# Minibinder substitutions against a Flavobacterium DUF7793 protein

The target is a DUF7793 domain-containing protein from Flavobacterium.

Target sequence: MIFYENELFILSISNSIVSLEFKSKTIINLSAAQNSVATRLQLQAKNIYPLFLDMRGVTDSDKAGRDYLAQYGFMLTKAVVIVVNPGVSSVITSFYLKRYTAEVPVKVFTEKLKAMEFLNTFI

Starting binder sequence: QSIFDKLKALEKASGSDKLRKISRKLEKVVEKMYDGVEENGKVNFSDYDAELEDIPEDVEELSDDSEVKDEMAQVIDLLIDFLFALLRVEQKQ

Computed backbone of the complex, before any changes:
Amino acid sequence: MIFYENELFILSISNSIVSLEFKSKTIINLSAAQNSVATRLQLQAKNIYPLFLDMRGVTDSDKAGRDYLAQYGFMLTKAVVIVVNPGVSSVITSFYLKRYTAEVPVKVFTEKLKAMEFLNTFI
Amino acid sequence: QSIFDKLKALEKASGSDKLRKISRKLEKVVEKMYDGVEENGKVNFSDYDAELEDIPEDVEELSDDSEVKDEMAQVIDLLIDFLFALLRVEQKQ
Repeated sequence: MIFYENELFILSISNSIVSLEFKSKTIINLSAAQNSVATRLQLQAKNIYPLFLDMRGVTDSDKAGRDYLAQYGFMLTKAVVIVVNPGVSSVITSFYLKRYTAEVPVKVFTEKLKAMEFLNTFI
Repeated sequence: QSIFDKLKALEKASGSDKLRKISRKLEKVVEKMYDGVEENGKVNFSDYDAELEDIPEDVEELSDDSEVKDEMAQVIDLLIDFLFALLRVEQKQ
């Protein structure tokens, strides 16, 4: 098990899945986006994993952060699940993904267990 | 308030009738959400499911037109900024 934590997010690699969880009250600006991607890719060491992305702690974003994640956020992934709170967060994620041309399956969930069940089919 | 001004400016500047139609749909949805926040202190997104579902599909139909694509990206960014503002209002409860 590989584990990394800072003030903005928690990254781990376990059971052939990479998990990225943003902490409470996180703002996705360019610095946060760059930090999260650079750290994840470093930990993956060129290996390709399904990505479990928990965005429930995110409370704001700016264009630069969104653009960075759209270009680089899914590098070295086989599939992506995104966990968000129901309501406004789900709507935000739907519009965000319209700016993104995915080469891998990407699916949005409001329940962590269902997201993990889907993602495990790609191990 | 600021998002209404920007949507109206985009509506006037656009040469695409379809983009103007999408911008007008967005103005109506944003106005309804604003009114809902003023009345209830929160937004019930089930009231807007149809409008919110239609707009992403309309945007996909425009994505192949390079001149309109940049204008629509600005609209989507404005909407996301507005939705995060609403999210913060809901979290104060």

All structures here are predicted, and every change in binding is a model's estimate rather than a measurement.

## Binder helices 3 and 4

With L52Q+I76R in the starting design, predicted binding is weaker. In the baseline, binder L52 rests against target V91 and F95, and binder I76 lies along target R99. The variant cannot be placed reliably on the target. Glutamine may suit the hydrophobic surface poorly, and arginine may be repelled by R99, but the pair does not separate these possibilities.

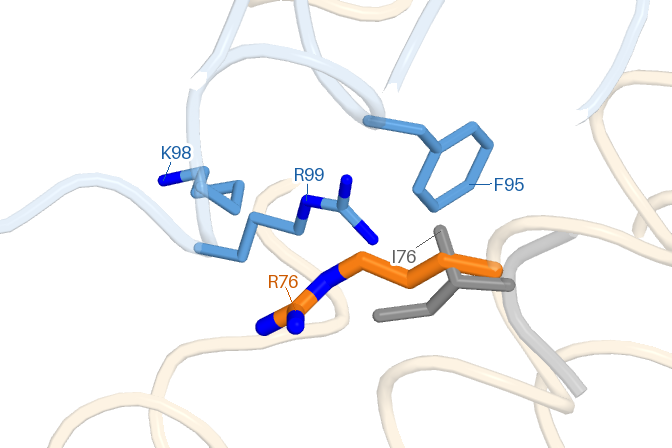
I76R near target F95, K98 and R99, with the old side chain in gray, the new one in orange and target residues in blue. Each close-up shows one of several predicted models, with close polar atoms joined by dashes; the discussion ignores those that don't recur across predictions.

L52M leaves predicted binding about the same. Methionine keeps a nonpolar side chain at the helix 3 position facing target V91 and F95, which may be why it is tolerated. Its contacts are unknown because the modelled complex is uncertain, and leucine stays.

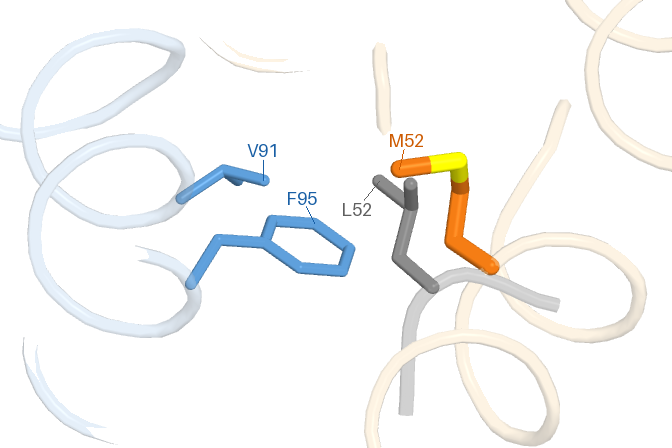
L52M with target V91 and F95.

For E60D, predicted binding is essentially unchanged. Binder E60, on helix 3, lies against target K98 and forms a salt bridge with it, and the shorter aspartate does both as well. The charge seems to matter more than the length of the side chain. The baseline keeps glutamate.

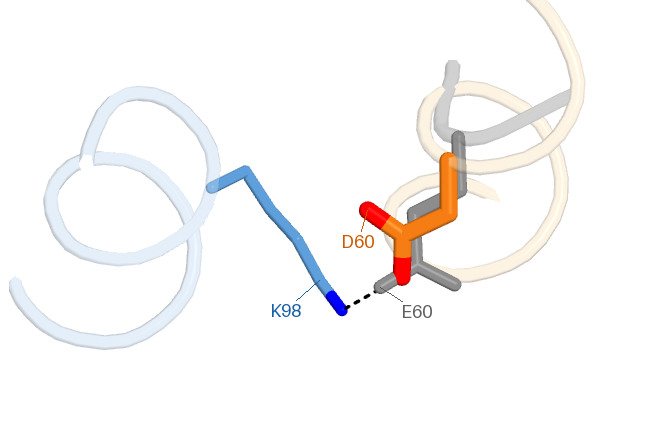
E60D with target K98.

L87H+E90I reduces predicted binding and is not kept. On binder helix 4, L87 sits against target T59 and V88, while E90 only grazes V88. No dependable binding geometry emerges for the variant. A polar histidine may be a poor replacement for leucine beside a valine, though the isoleucine could also be responsible.

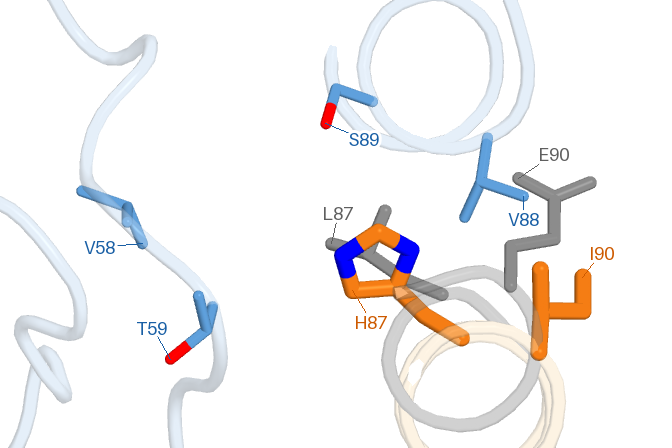
L87H+E90I with target V58, T59, V88 and S89.

F45Y makes little difference to predicted binding. Binder F45, on helix 3, covers target G87 and V88, where a loop leads into a helix. Tyrosine preserves the aromatic ring, but the variant's placement is too uncertain to show what its hydroxyl does. Phenylalanine remains.

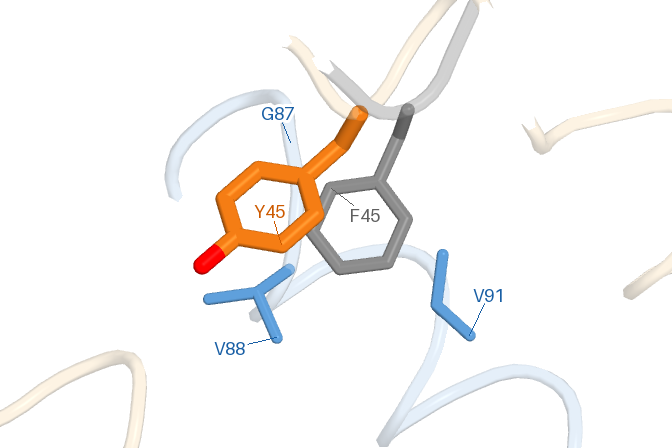
F45Y with target G87, V88 and V91.

Predicted binding is weaker with L83Y+E90K. Binder L83 fits among target V88, V91, I92 and F95, a hydrophobic face of one helix. Tyrosine may be too bulky or too polar there, while lysine reverses a charge at the edge of the site. Without a reliable model of the complex, neither can be singled out, and the starting design is still the baseline.

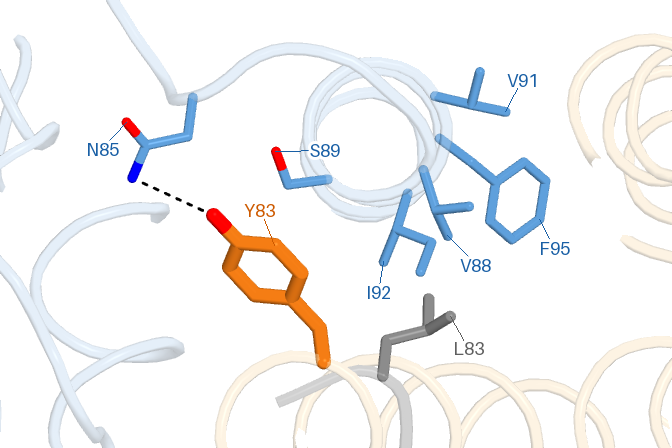
L83Y with target N85, V88, S89, V91, I92 and F95.

## The hydrophobic face of the target helix

L79I makes predicted binding much stronger. Both leucine and isoleucine at this helix 4 position touch target F95, but in the variant binder V59, on helix 3, also meets the ring. Isoleucine branches closer to the backbone, and this shape may let the two binder helices close more snugly around F95. The variant becomes the baseline.

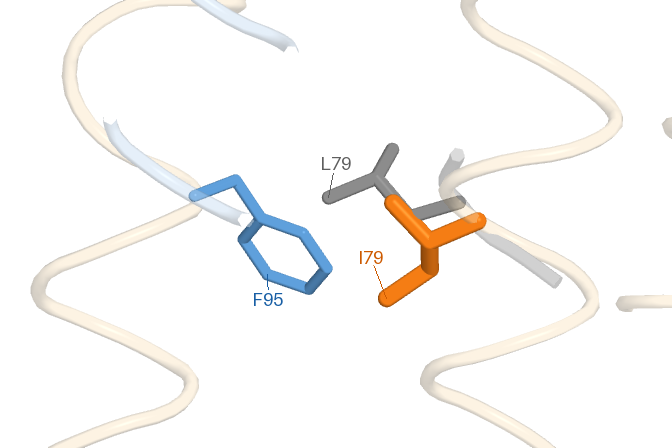
L79I with target F95.

With L83K, predicted binding is much weaker. Binder L83 contacts target V91 and I92 in the current baseline, and the lysine variant has no well-defined position on the target. Burying a charge against these nonpolar side chains would be costly, the likely reason for the drop. Together with the earlier tyrosine variant, this suggests that the site prefers an aliphatic residue, and leucine stays.

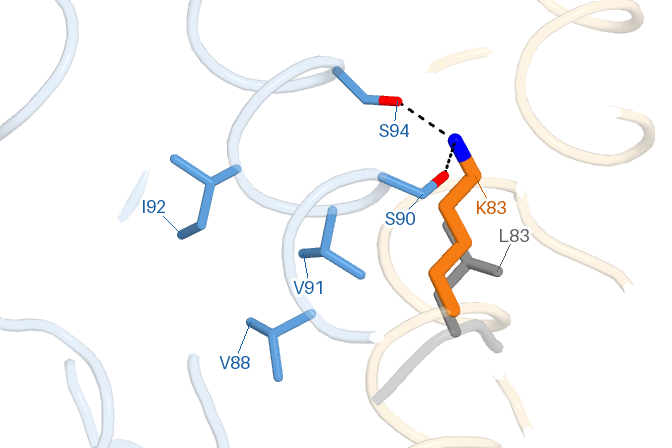
L83K with target V88, S90, V91, I92 and S94.

## The binder's C-terminal end and the rim of the site

Q91F reduces predicted binding. Binder Q91, near the end of helix 4, only brushes target T59, whereas phenylalanine lies against both T59 and target K25. Binder L87 also picks up target I92, but the salt bridge from binder E60 to target K98 disappears. Added contact at this end may come at the expense of the fit elsewhere, and the substitution is dropped.

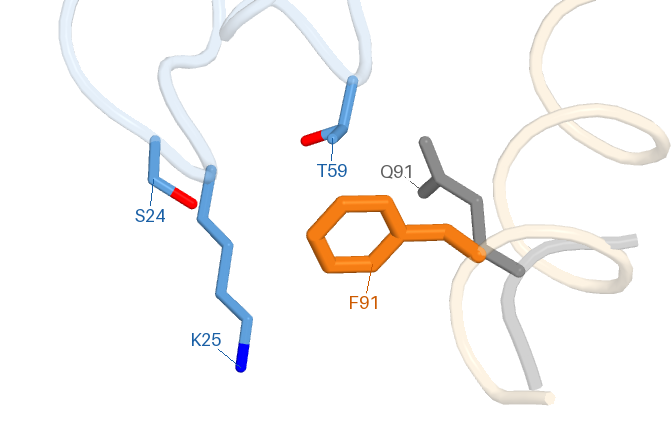
Q91F with target S24, K25 and T59.

I80L+Q91P also gives weaker predicted binding. Leucine at binder position 80 retains isoleucine's contacts with target R66 and F95 and adds I92, and binder L87 gains target T59 and I92. Proline gives up glutamine's faint touch on T59. The largely added contacts do not explain the decline. Proline could disturb the end of helix 4, but its effect is not isolated, and neither substitution is kept.

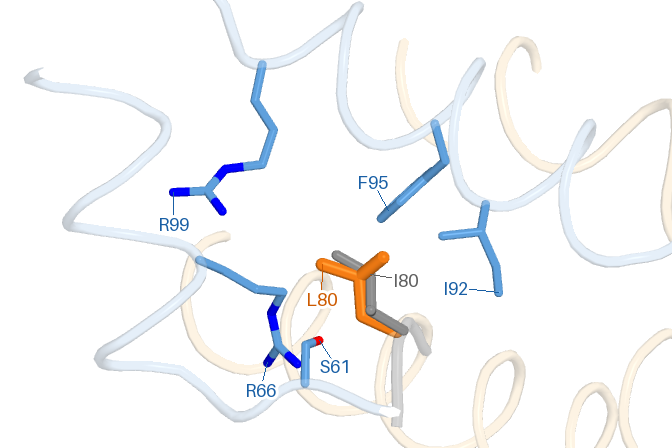
I80L with target S61, R66, I92, F95 and R99.

Predicted binding is improved by P56A+Q93N. Binder P56, within helix 3, touches target F95 and K98, while alanine touches only F95. The terminal residue 93 has no lasting target contact as either glutamine or asparagine. Elsewhere, binder V59 reaches target K98 and binder I80 reaches target Y96, while binder L86 leaves target V88. Alanine restores a backbone NH and may allow a more regular helix, although the gain can only be assigned to the pair. Both enter the baseline.

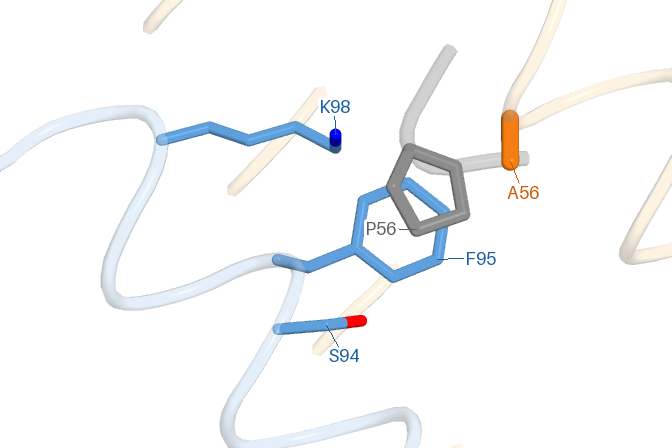
P56A with target S94, F95 and K98.

F45L+L87A sharply reduces predicted binding, so the baseline stands. Binder F45 spans target G87, V88 and V91, but leucine reaches only V88. Binder L87 bridges target T59 and V88, and alanine likewise retains only V88. Shrinking both side chains probably leaves this end of the hydrophobic patch poorly covered, though the share due to each is unknown.

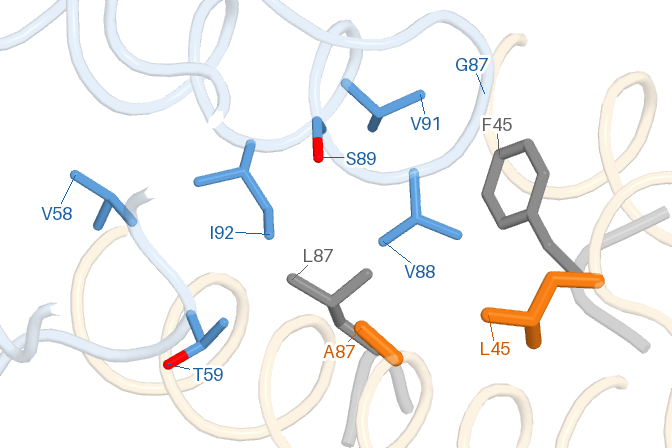
F45L+L87A with target V58, T59, G87, V88, S89, V91 and I92.

## Around target F95, K98 and R99

I55L+S63K gives stronger predicted binding. By this point binder I55 has no consistent contact with the target, and neither does binder S63, further along helix 3. The new leucine lightly touches target F95, and the new lysine just reaches target K98. Such marginal contacts, one between like charges, hardly explain the gain. Both new residues favor helices more than the ones they replace, which may contribute. The pair is carried forward.

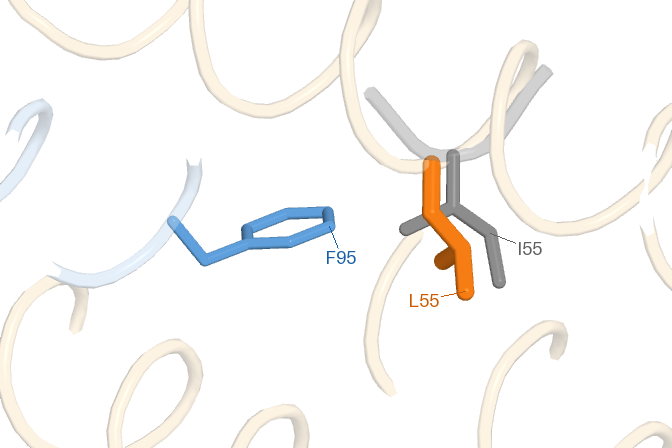
I55L with target F95.

With E60R, predicted binding is far weaker. The salt bridge from binder E60 to target K98 gives way to a glancing contact between positive side chains. Binder L55 settles more firmly on target F95, but binder F45 loses target G87 and V91, suggesting a wider shift. Since aspartate is tolerated in the earlier variant and arginine is not, this position appears to need a negative charge. Glutamate stays.

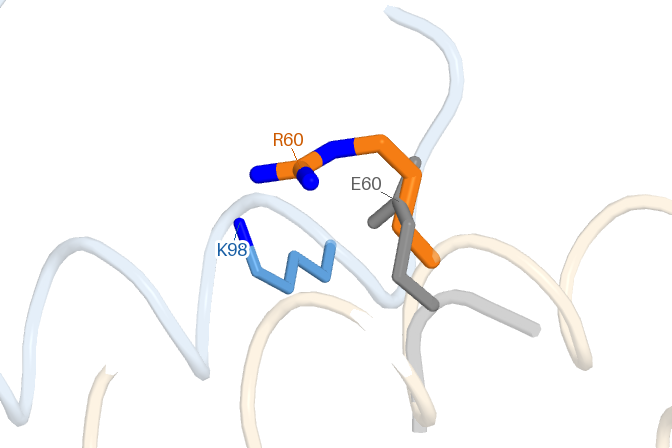
E60R with target K98.

D77Y greatly reduces predicted binding. Binder D77, on helix 4, lies against target K63 and forms salt bridges with target R66 and R99, although target D67 puts a like charge nearby. The tyrosine variant yields no trustworthy arrangement of the complex. A bulky neutral ring cannot replace those ionic interactions, and their loss probably outweighs any relief from D67. The baseline keeps aspartate.

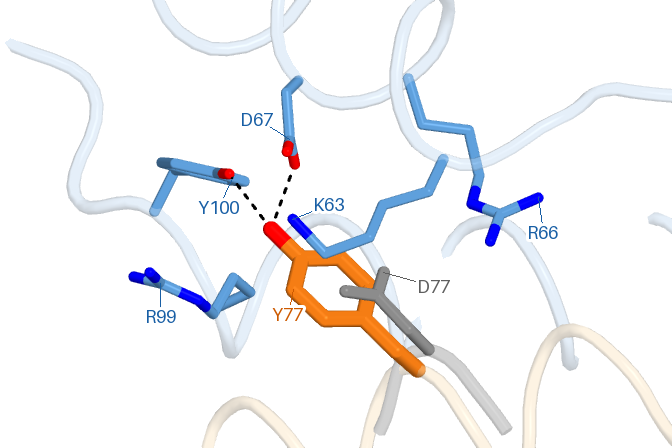
D77Y with target K63, R66, D67, R99 and Y100.

I76M improves predicted binding. Binder I76 touches target F95 and R99, whereas methionine contacts only R99, and the neighboring binder D77 loses its salt bridge to target R66. The contacts alone do not account for the improvement. A flexible, unbranched methionine may follow the aliphatic part of R99 more comfortably, without the positive charge of the arginine tried earlier. M76 joins the baseline.

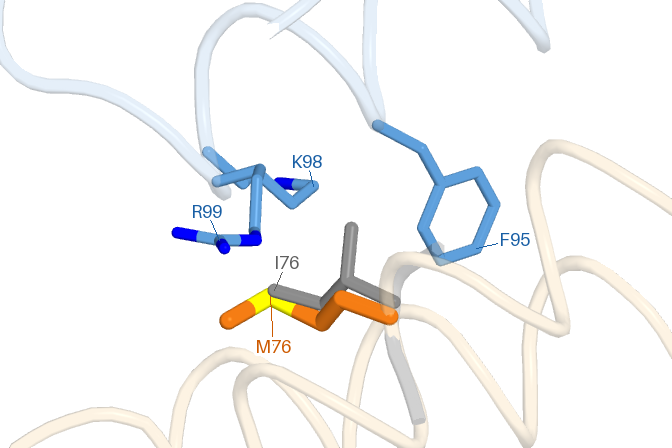
I76M with target F95, K98 and R99.

L55I, which restores the starting residue, makes predicted binding weaker. Either side chain only skims target F95, but with isoleucine, binder V59 loses target K98 and binder D77 loses a backbone hydrogen bond with target R66. Leucine may therefore act indirectly, by helping to position the helices. This single substitution supports a role for I55L in the earlier pair, while the contribution of S63K remains untested. Leucine is retained.

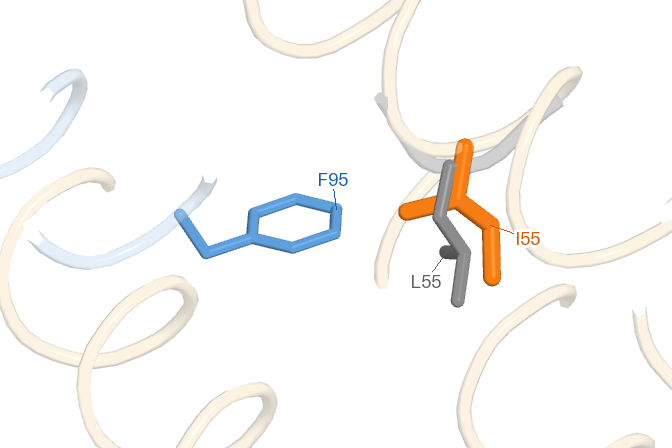
L55I with target F95.

## The resulting design

The best design carries I55L+P56A+S63K+I76M+L79I+Q93N. Its predicted binding is much stronger than that of the starting design, and its interface is modelled with confidence.

Final binder sequence: QSIFDKLKALEKASGSDKLRKISRKLEKVVEKMYDGVEENGKVNFSDYDAELEDLAEDVEELKDDSEVKDEMAQVMDLIIDFLFALLRVEQKN

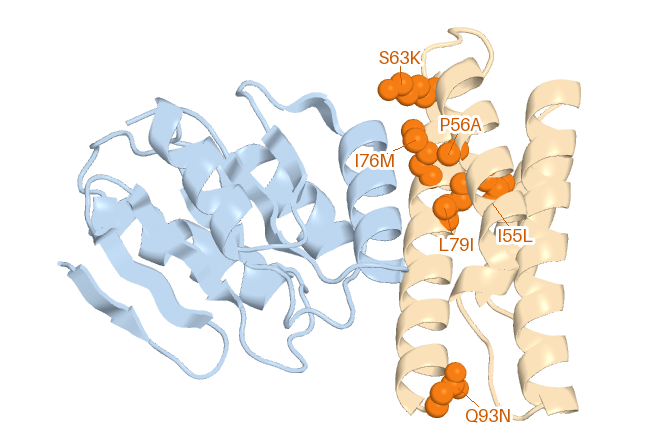
The whole final complex, with the target in pale blue, the binder in pale orange and side chains that differ from the start as orange spheres.

## What this target wants from a binder

The predictions favor close nonpolar packing over target V88, V91, I92 and F95. Binder A56, V59, I79, I80 and L83 surround F95, and shape matters: isoleucine in place of leucine at 79 gives a large predicted gain, while leucine is preferred over isoleucine at 55. Binder F45 and L87 cover the V88 end and are best kept large and hydrophobic. Binder F84 lies against I92 and the target loop from V58 to S61, though it is never varied.

Beside this patch, the predictions favor acidic residues facing the target's basic ones: glutamate or aspartate at binder position 60 for K98, and aspartate at 77 for R99, with methionine at 76 lying along that arginine. Untested salt bridges also join binder D81 to target R66 and binder R88 to target D60.

The changes to avoid, by these predictions, are a positive charge at binder position 60 or 83, an aromatic in place of D77, and shrinking positions 45 and 87 together. Phenylalanine at binder position 91 is also disfavored despite reaching more of the target, so added contact alone is a poor guide to stronger predicted binding.